User: What is the target, and where does the antibody sit on it?

Advisor: It is a POTRA domain of BamA, the outer membrane protein assembly factor of Neisseria meningitidis serogroup B. The site spans two helices and nearby loops. Every structure and binding outcome here is computed rather than measured.

User: These are the sequences, numbered sequentially along each chain rather than by an antibody scheme.

Target: PTIGSLNITGAKMLQNDAIKKNLESFGLAQSQYFNQATLNQAVAGLKEEYLGRGKLNIQITPKVTKLARNRVDIDITIDEG

Starting antibody Fv: VH: QVQLVQSGAEVKKPGSSVKVSCKASGGSLRRYSISWVRQAPGQGLEWMGWIHLLFSHINYAQKFQGRVIITADESSNTAYMELNSLKSEDTAVYYCAKSDAGVFDPDDDSDNWGFDIWGQGTMVTVSS VL: DIVLTQTPLSLPVSLGDQASISCRSSQSVVFSDGKSYLHWYLQKPGQSPKLLIYKASNRASGVPDRFSGSGSGTDFTLKISRVEAEDLGVYFCSQYTYAPQITFGAGTKLELK

Structure prediction before any mutation:
């Protein structure tokens, strides 16, 4: 499937738009093929960044929603604690 | 400022492998994407792949998929590129180069995504 | 892959001339933020490439203002208003929009007549 959209919400220490821009550079962007491994790596890396900044209770919840025409939307919800 | 220093020139036989190192100084390798780019004598530049340690994210150009292995060692602040099954057409200068793609520092204004720092290059000669 | 086609491949000049180099992309290099991630590098003889222009039109630190970049989407131009001896070498355009689609043009050699 291809990616319809990537949406980031809940970031306060980091900016939602900055997170989106960085993850899109790895291929989690509109019109790119969706790769679950890439999403998993993105979530793990983002969690590690928050842990390094002292956010020990960080929770990052990805949600992939199937759309028409073999597309997916990706919503990443960040709870910094 | 960040500097990238590469390992020395190598002469290899066809069918063997080469592993080129790229040591960063003046900054942590973890915060950057490191790409490998090669240039055959008298030819243009060819992107081979990249690594970003923080995201454990590695991508290879399709041409090199299956022959190139890109790794990094955070403790030594060094990235590596290994190219296997060498052929004479792999004779080239191999560069490492950094970009700021994937940097999460909200105070950092460097978002150009170009390769702003390059290593000095490592000549790899493949001959019988 | 996104193919970048540079013209000309060789550009003979006299010092003081204006120079213009074209880079055409096989598909748009506009990223999701609306900016064109097309970059220019200069490789002087015996040296590593050096970033000259990033995101179509922004000069990298230390680059003289006689260098300018323009264009968007698929058609891009690098101009040098007055060529100096230190400008001689090979110019590459590159796009870095999304991994793994990082590509370079074939290069344009700026050389003396």
């Amino acid at each position: 499937p291809t990616i319809g959209s990537l949406n980031i919400t809940g970031a306060k220490m980091l900016q939602n738009d900055a997170i989106k821009k960085n993850l899109e550079s790895f291929g989690l962007a509109q019109s790119q093929y969706f790769n679950q491994a890439t999403l998993n790596q993105a979530v793990a890396g983002l969690k590690e960044e928050y842990l390094g900044r002292g956010k020990l209770n960080i929770q990052i919840t990805p949600k992939v929603t199937k759309l028409a025409r073999n597309r997916v939307d990706i919503d990443i919800t960040i709870d910094e604690g | 400022q960040v500097q990238l220093v590469q390992s020395g020139a190598e002469v290899k036989k066809p069918g063997s492998s080469v592993k080129v190192s790229c040591k960063a100084s003046g900054g942590s390798l973890r915060r950057y994407s490191i790409s490998w780019v090669r240039q055959a004598p008298g030819q243009g530049l060819e992107w081979m792949g990249w690594i970003h340690l923080l995201f454990s994210h590695i991508n290879y150009a399709q041409k090199f998929q299956g022959r190139v292995i890109i790794t990094a060692d955070e403790s030594s602040n060094t990235a590596y590129m290994e190219l296997n099954s060498l052929k004479s057409e792999d004779t080239a200068v191999y560069y490492c180069a950094k970009s700021d793609a994937g940097v999460f520092d909200p105070d950092d204004d460097s978002d150009n995504w170009g390769f702003d720092i390059w290593g000095q290059g490592t000549m790899v000669t493949v001959s019988s | 892959d996104i193919v970048l086609t540079q013209t000309p491949l060789s550009l003979p000049v006299s010092l003081g001339d204006q120079a213009s180099i074209s880079c055409r992309s096989s598909q748009s290099v506009v990223f999701s933020d609306g900016k064109s991630y097309l970059h220019w590098y200069l490789q002087k003889p015996g040296q590593s490439p050096k970033l000259l222009i990033y995101k179509a039109s922004n000069r990298a630190s230390g680059v003289p203002d006689r260098f300018s970049g323009s264009g968007s989407g698929t058609d891009f131009t690098l101009k040098i208003s007055r060529v100096e001896a230190e400008d001689l070498g090979v110019y590459f355009c590159s796009q870095y929009t999304y991994a793994p689609q990082i590509t370079f043009g074939a290069g344009t050699k700026l050389e003396l007549k």

Does heavy-chain p.Leu54Tyr/p.Phe55Leu/p.Pro106Ala enhance predicted affinity over this starting reference?

Advisor: No, predicted affinity is diminished. In the reference, heavy-chain Leu54 rests against target Glu48 and Glu49, Phe55 covers target Phe26, Ala42 and Gly45, and Pro106 grazes target Arg53. The mutant cannot be placed reliably, so its contacts are unknown and no single mutation can be blamed.

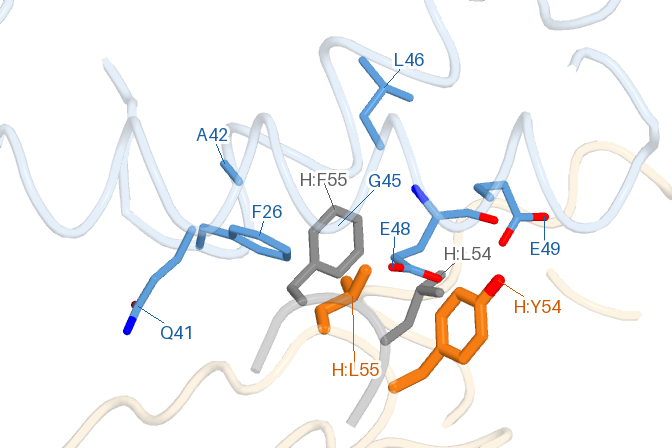
Heavy-chain p.Leu54Tyr/p.Phe55Leu near target Phe26, Gly45, Glu48 and Glu49, with old side chains gray, new ones orange and target residues blue. Throughout, dashed lines are the polar contacts of just the one model drawn; only those that persist from model to model count as bonds in the text.

User: Quick check on heavy-chain p.Leu54Phe/p.Val103Leu/p.Trp113Tyr: gain, loss or wash?

Advisor: A predicted loss. In the reference, heavy-chain Val103 makes a backbone hydrogen bond with target Asn22, and Trp113 lies against target Lys21 and Ser25. Again no dependable pose emerges. Both mutants put a ring at heavy-chain 54, which may suit the target's glutamates poorly, though neither isolates it.

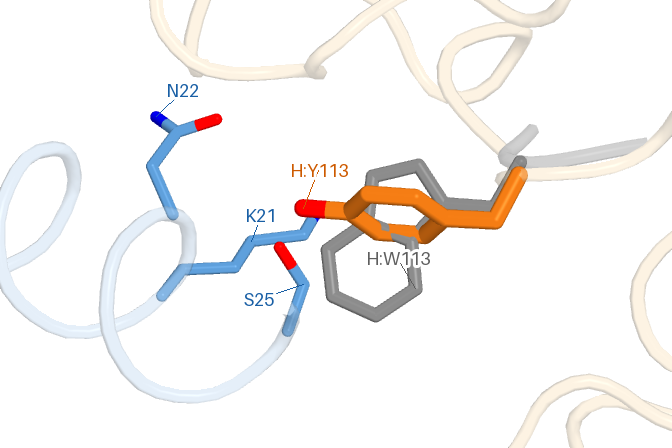
Heavy-chain p.Trp113Tyr, overlaid on the reference pose, beside target Lys21, Asn22 and Ser25.

User: After heavy-chain p.Arg31Gln/p.Leu54Lys/p.Ala101Val, how well does the antibody bind?

Advisor: Far better than before, by prediction. Heavy-chain Lys54 still lies against target Glu48 and adds a salt bridge to Glu49, which leucine cannot make. Gln31 has no lasting contact but removes a positive charge near target Arg53. Val101 packs against target Phe26, whereas alanine only brushed Asn22 and Ser25.

Light-chain Tyr96 also gains a hydrogen bond to the target's Ser25 backbone, while heavy-chain Val103 loses its bond to Asn22. Better charge matching and nonpolar packing plausibly both help. All three mutations enter the new reference.

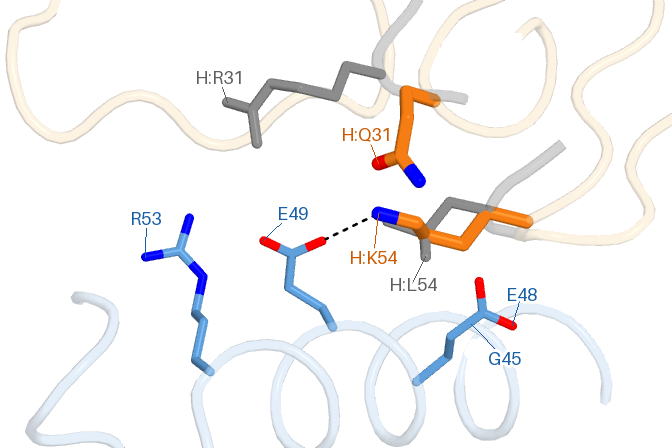
Heavy-chain p.Arg31Gln/p.Leu54Lys with target Glu48, Glu49 and Arg53.

User: Sort heavy-chain p.Phe55Leu/p.Ser56Ile with light-chain p.Tyr96Ile: stronger binder, weaker binder or no change?

Advisor: A weaker binder, as modelled. Heavy-chain Leu55 keeps target Phe26 and Gly45 but misses Ala42. Ile56 loses the backbone hydrogen bond that Ser56 makes with target Gln41, although heavy-chain His57 picks up a bond there. Light-chain Ile96, lacking tyrosine's reach and hydroxyl, lets go of target Ser25. Any of these losses could matter.

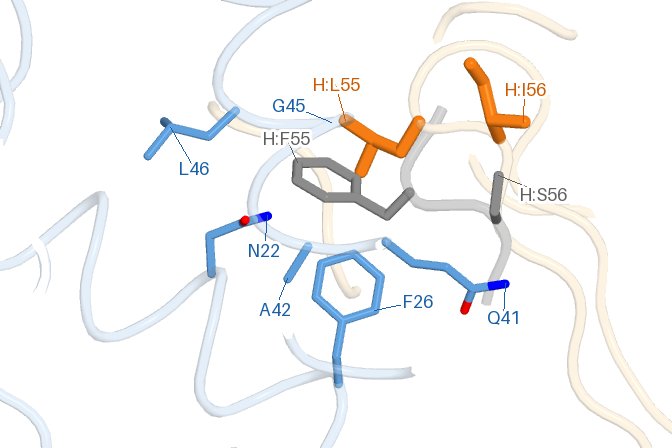
Heavy-chain p.Phe55Leu/p.Ser56Ile with target Phe26, Gln41, Ala42 and Gly45.

User: Does light-chain p.Tyr96Asn make it a weaker binder?

Advisor: Yes, it is predicted to be weaker. The packing and backbone hydrogen bond at target Ser25 both disappear, and light-chain Lys35 ends up near the like-charged target Lys21, as with isoleucine. Asparagine can form hydrogen bonds but is probably too short here. This lone mutation shows that the tyrosine matters in the model.

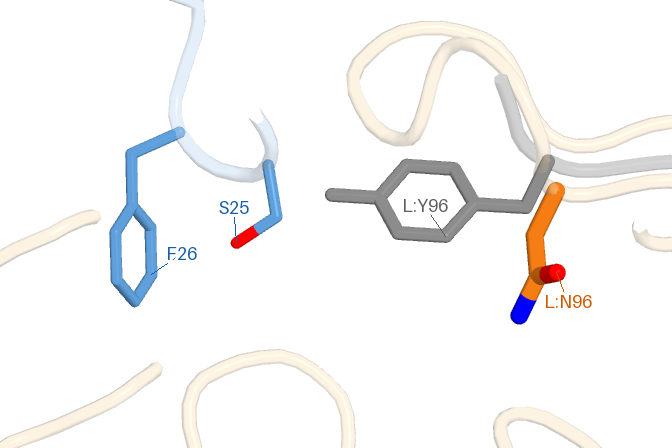
Light-chain p.Tyr96Asn beside target Ser25 and Phe26.

User: Is the interaction likely to be reinforced by light-chain p.Ala99Thr?

Advisor: No, it is predicted to stay much as it is. Light-chain Ala99 touches target Phe26, while threonine makes no consistent contact. That touch seems dispensable, perhaps because the heavy chain already surrounds the ring. The reference keeps alanine.

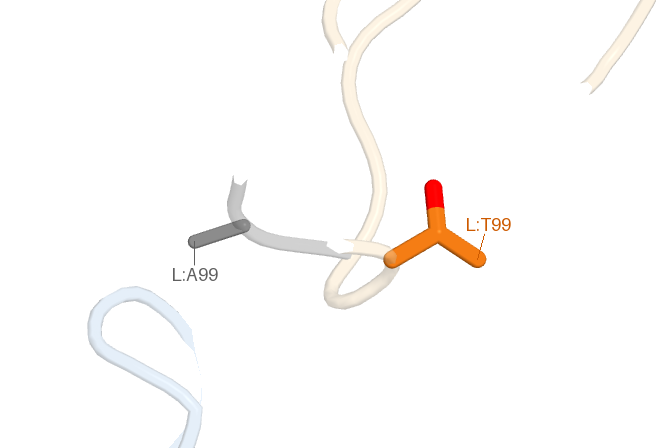
Light-chain p.Ala99Thr, with the reference overlaid on the mutant pose and no target residue near enough to draw.

User: Does heavy-chain p.Arg30Gly/p.His57Thr with light-chain p.Ser32Thr enhance affinity?

Advisor: No, predicted affinity is greatly diminished. In the reference, heavy-chain Arg30 forms a salt bridge with target Glu48, His57 packs against target Phe26 and bonds to its backbone, and light-chain Ser32 hydrogen-bonds to target Glu24. Glycine cannot supply that charge, nor threonine that ring. The mutant's placement is too uncertain to say which matters most.

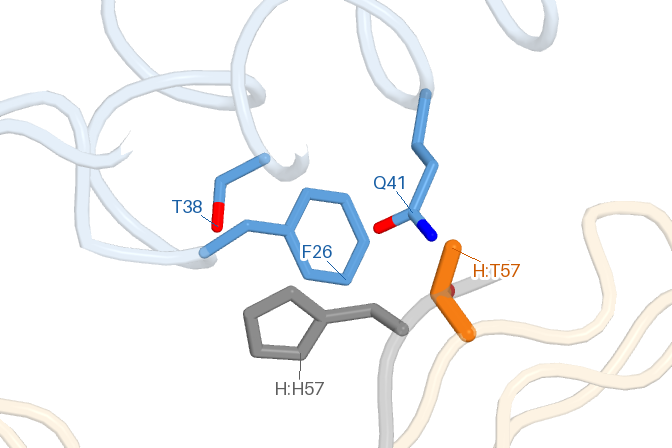
Heavy-chain p.His57Thr, overlaid on the reference pose, near target Phe26, Thr38 and Gln41.

User: Heavy-chain p.His57Phe/p.Pro106Glu with light-chain p.Tyr98Pro: gain, loss or wash?

Advisor: A predicted gain. Heavy-chain Phe57 gives up histidine's hydrogen bond but stays against target Phe26, where a less polar ring may fit better. Glu106 skims target Met13 and Gln15, whereas proline had no stable contact. Light-chain Pro98 keeps target Ala29 and drops Gln32, and heavy-chain Trp113 now also reaches target Asn22. Credit cannot be divided, and all three mutations join the reference.

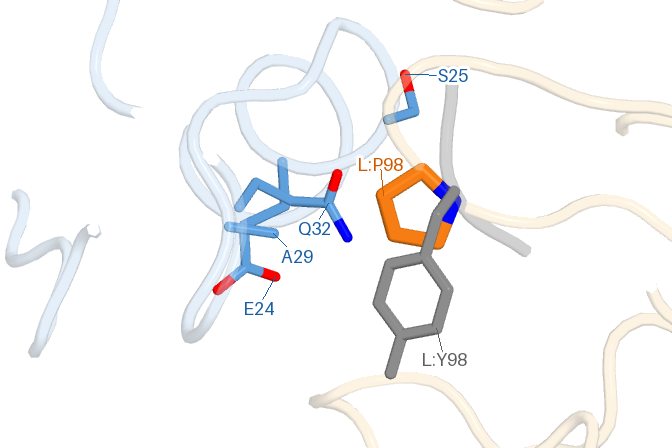
Light-chain p.Tyr98Pro with target Glu24, Ser25, Ala29 and Gln32.

User: How well does it bind after heavy-chain p.Phe55Leu/p.Asp105Tyr with light-chain p.Phe31Lys?

Advisor: Less well than before, the model suggests. Heavy-chain Leu55 again misses target Ala42, and position 105 trades a glancing contact with target Arg53 for one with Leu14. Light-chain Lys31 abandons phenylalanine's packing on target Lys21 and Ser25, possibly repelled by that lysine. Light-chain Tyr96 loses its backbone bond to target Ser25 as well. A new salt bridge from heavy-chain Glu106 to target Arg53 apparently cannot compensate.

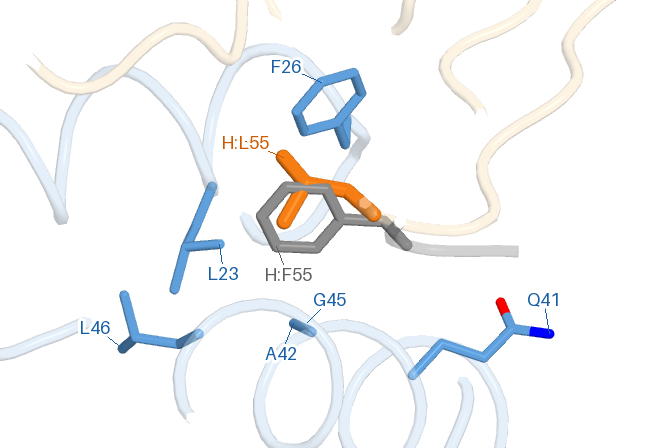
Heavy-chain p.Phe55Leu with target Phe26, Ala42 and Gly45.

User: Which bin for heavy-chain p.Phe104Tyr/p.Asp111His with light-chain p.Ser32Tyr: stronger, weaker or unchanged?

Advisor: Weaker, by prediction. Heavy-chain Phe104 nestles among target Leu14, Ile19, Asn22, Leu46 and Glu49, with a backbone hydrogen bond to Arg53. Tyrosine retains only Leu14 and Ile19, so its hydroxyl may fit this largely nonpolar pocket badly. However, heavy-chain His111 also forfeits the salt bridge to target Lys21, and light-chain Tyr32 replaces a hydrogen bond to target Glu24 with packing on Glu24 and Ala29.

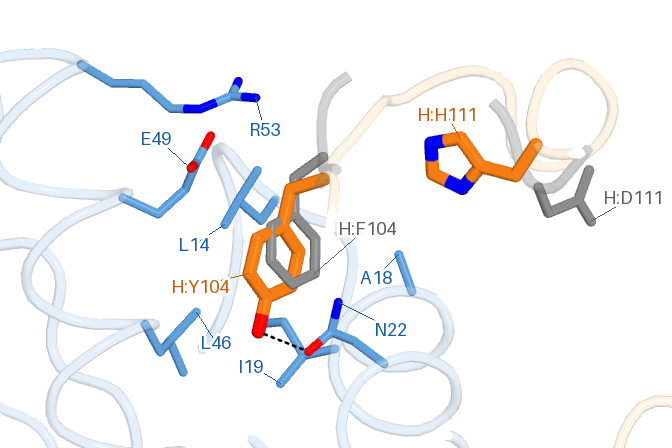
Heavy-chain p.Phe104Tyr/p.Asp111His with target Leu14, Ile19, Asn22, Leu46 and Arg53.

User: Would heavy-chain p.Ser33Ala weaken binding?

Advisor: No, predicted binding is about equivalent. Neither side chain keeps contact with the target, so the hydroxyl seems to contribute little. The reference retains serine.

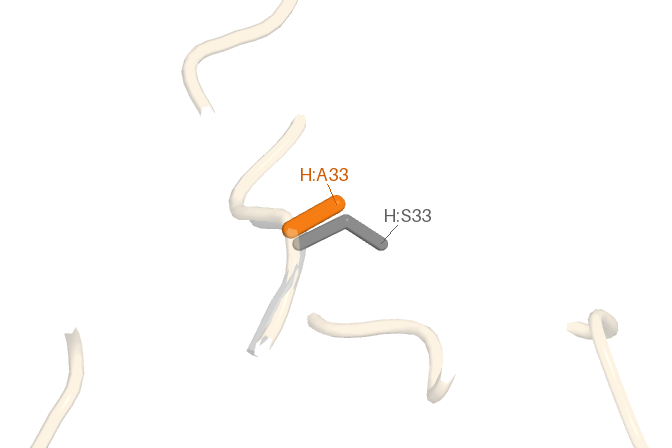
Heavy-chain p.Ser33Ala, with no target residue within drawing range.

User: Is heavy-chain p.Asp100Asn/p.Phe104His/p.Glu106Gln likely to reinforce the interaction?

Advisor: No, it is predicted to undermine it severely. Heavy-chain His104 keeps much of the pocket and adds target Ala18, but loses Asn22 and Leu46. A smaller, more polar ring probably fills this space poorly. Asn100 loses a faint contact with target Asn22, and Gln106 settles against target Gln15. Both remove a negative charge, so histidine may not be the whole cause.

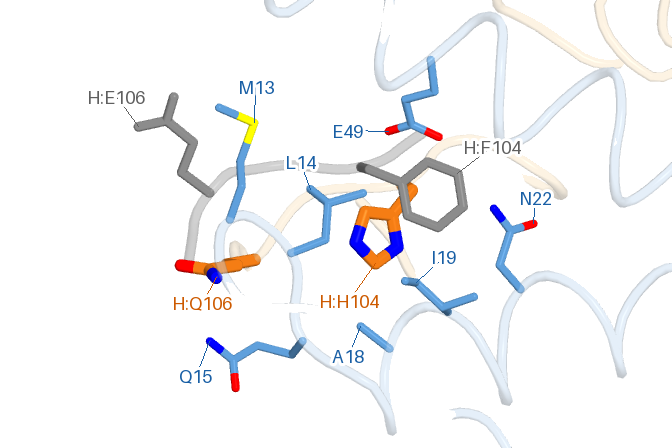
Heavy-chain p.Phe104His/p.Glu106Gln with target Leu14, Gln15, Ala18, Ile19 and Asn22.

User: Does heavy-chain p.Phe104Lys enhance affinity over the reference?

Advisor: No, computed affinity falls sharply. Lysine only brushes target Leu14 and Ala18, losing the pocket packing and the bond to Arg53. Heavy-chain Val103 gains contact with target Leu14 and Asn22 without rescuing it. Burying a charge among nonpolar side chains is costly, and this single mutation supports the inference from tyrosine and histidine that the pocket prefers a hydrophobic ring.

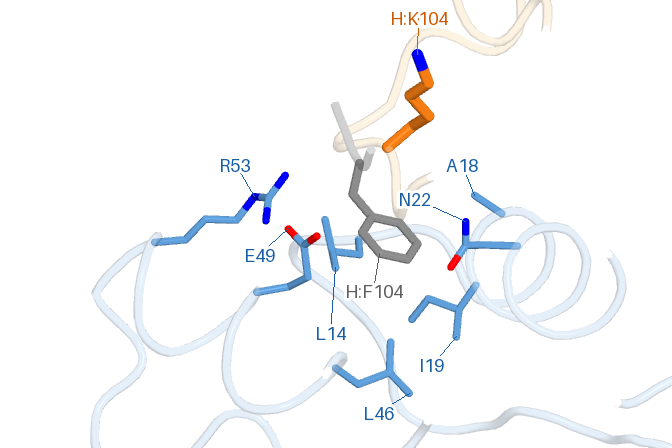
Heavy-chain p.Phe104Lys with target Leu14, Ala18, Ile19, Leu46 and Arg53.

User: Light-chain p.Pro98His: gain, loss or wash?

Advisor: A loss in the model. Histidine gives up proline's contact with target Ala29. Light-chain Phe31 and Tyr96 also lose interactions with target Ser25, and Tyr37 its hydrogen bond to target Lys21, although Ala99 now touches Ser25. Proline may help hold the loop and its neighbors in place, though the earlier tyrosine also reached Ala29.

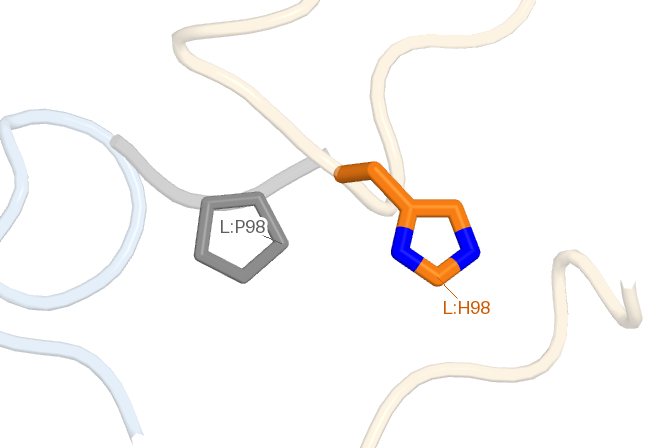
Light-chain p.Pro98His, with the reference overlaid on the mutant pose and no target residue close enough to show.

User: After heavy-chain p.Leu29Ile, how well does it bind?

Advisor: Better than before, according to the prediction. Neither residue has a lasting target contact, so the contacts do not explain the gain. An effect on the loop carrying heavy-chain Arg30 is only a guess. This mutant becomes the reference.

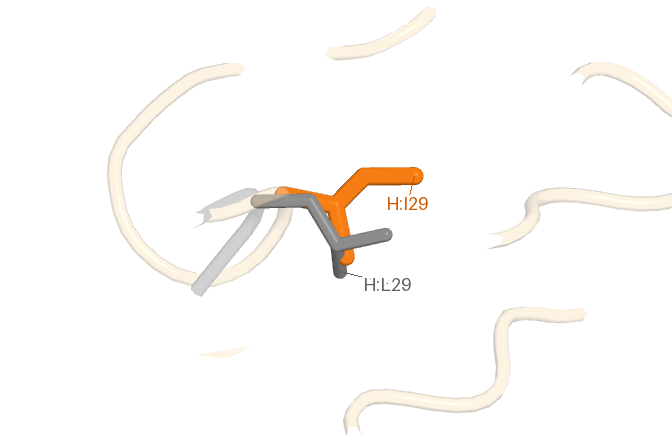
Heavy-chain p.Leu29Ile, with no target residue near enough to appear.

User: Which design comes out best, and what does this target want?

Advisor: The current reference, which has a confidently modelled interface and is predicted to bind far better than the start. It carries heavy-chain p.Leu29Ile/p.Arg31Gln/p.Leu54Lys/p.His57Phe/p.Ala101Val/p.Pro106Glu and light-chain p.Tyr98Pro.

Its sequence: VH: QVQLVQSGAEVKKPGSSVKVSCKASGGSIRQYSISWVRQAPGQGLEWMGWIHLKFSFINYAQKFQGRVIITADESSNTAYMELNSLKSEDTAVYYCAKSDVGVFDEDDDSDNWGFDIWGQGTMVTVSS VL: DIVLTQTPLSLPVSLGDQASISCRSSQSVVFSDGKSYLHWYLQKPGQSPKLLIYKASNRASGVPDRFSGSGSGTDFTLKISRVEAEDLGVYFCSQYTPAPQITFGAGTKLELK

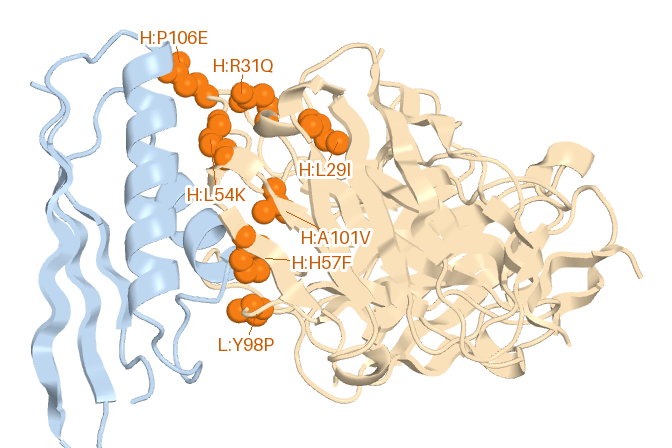
The final complex, with the target pale blue, the antibody pale orange and side chains that differ from the start as orange spheres.

The predictions favor phenylalanine at heavy-chain 104, in the pocket by target Leu14 and Ile19, and tyrosine at light-chain 96, reaching target Ser25. Single mutations support both, along with light-chain Pro98 over histidine and heavy-chain Ile29 over leucine.

On evidence from combined mutations, they favor hydrophobic packing around target Phe26 from heavy-chain Phe55, Phe57 and Val101. They also favor complementary charges: heavy-chain Arg30 and Lys54 facing target Glu48 and Glu49, and heavy-chain Asp111 facing target Lys21, beside heavy-chain Trp113 and light-chain Phe31.

They argue against polar or charged side chains at heavy-chain 104 and shorter ones at light-chain 96. More tentatively, they disfavor rings at heavy-chain 54, leucine at heavy-chain 55, and positive charges near target Lys21 or Arg53.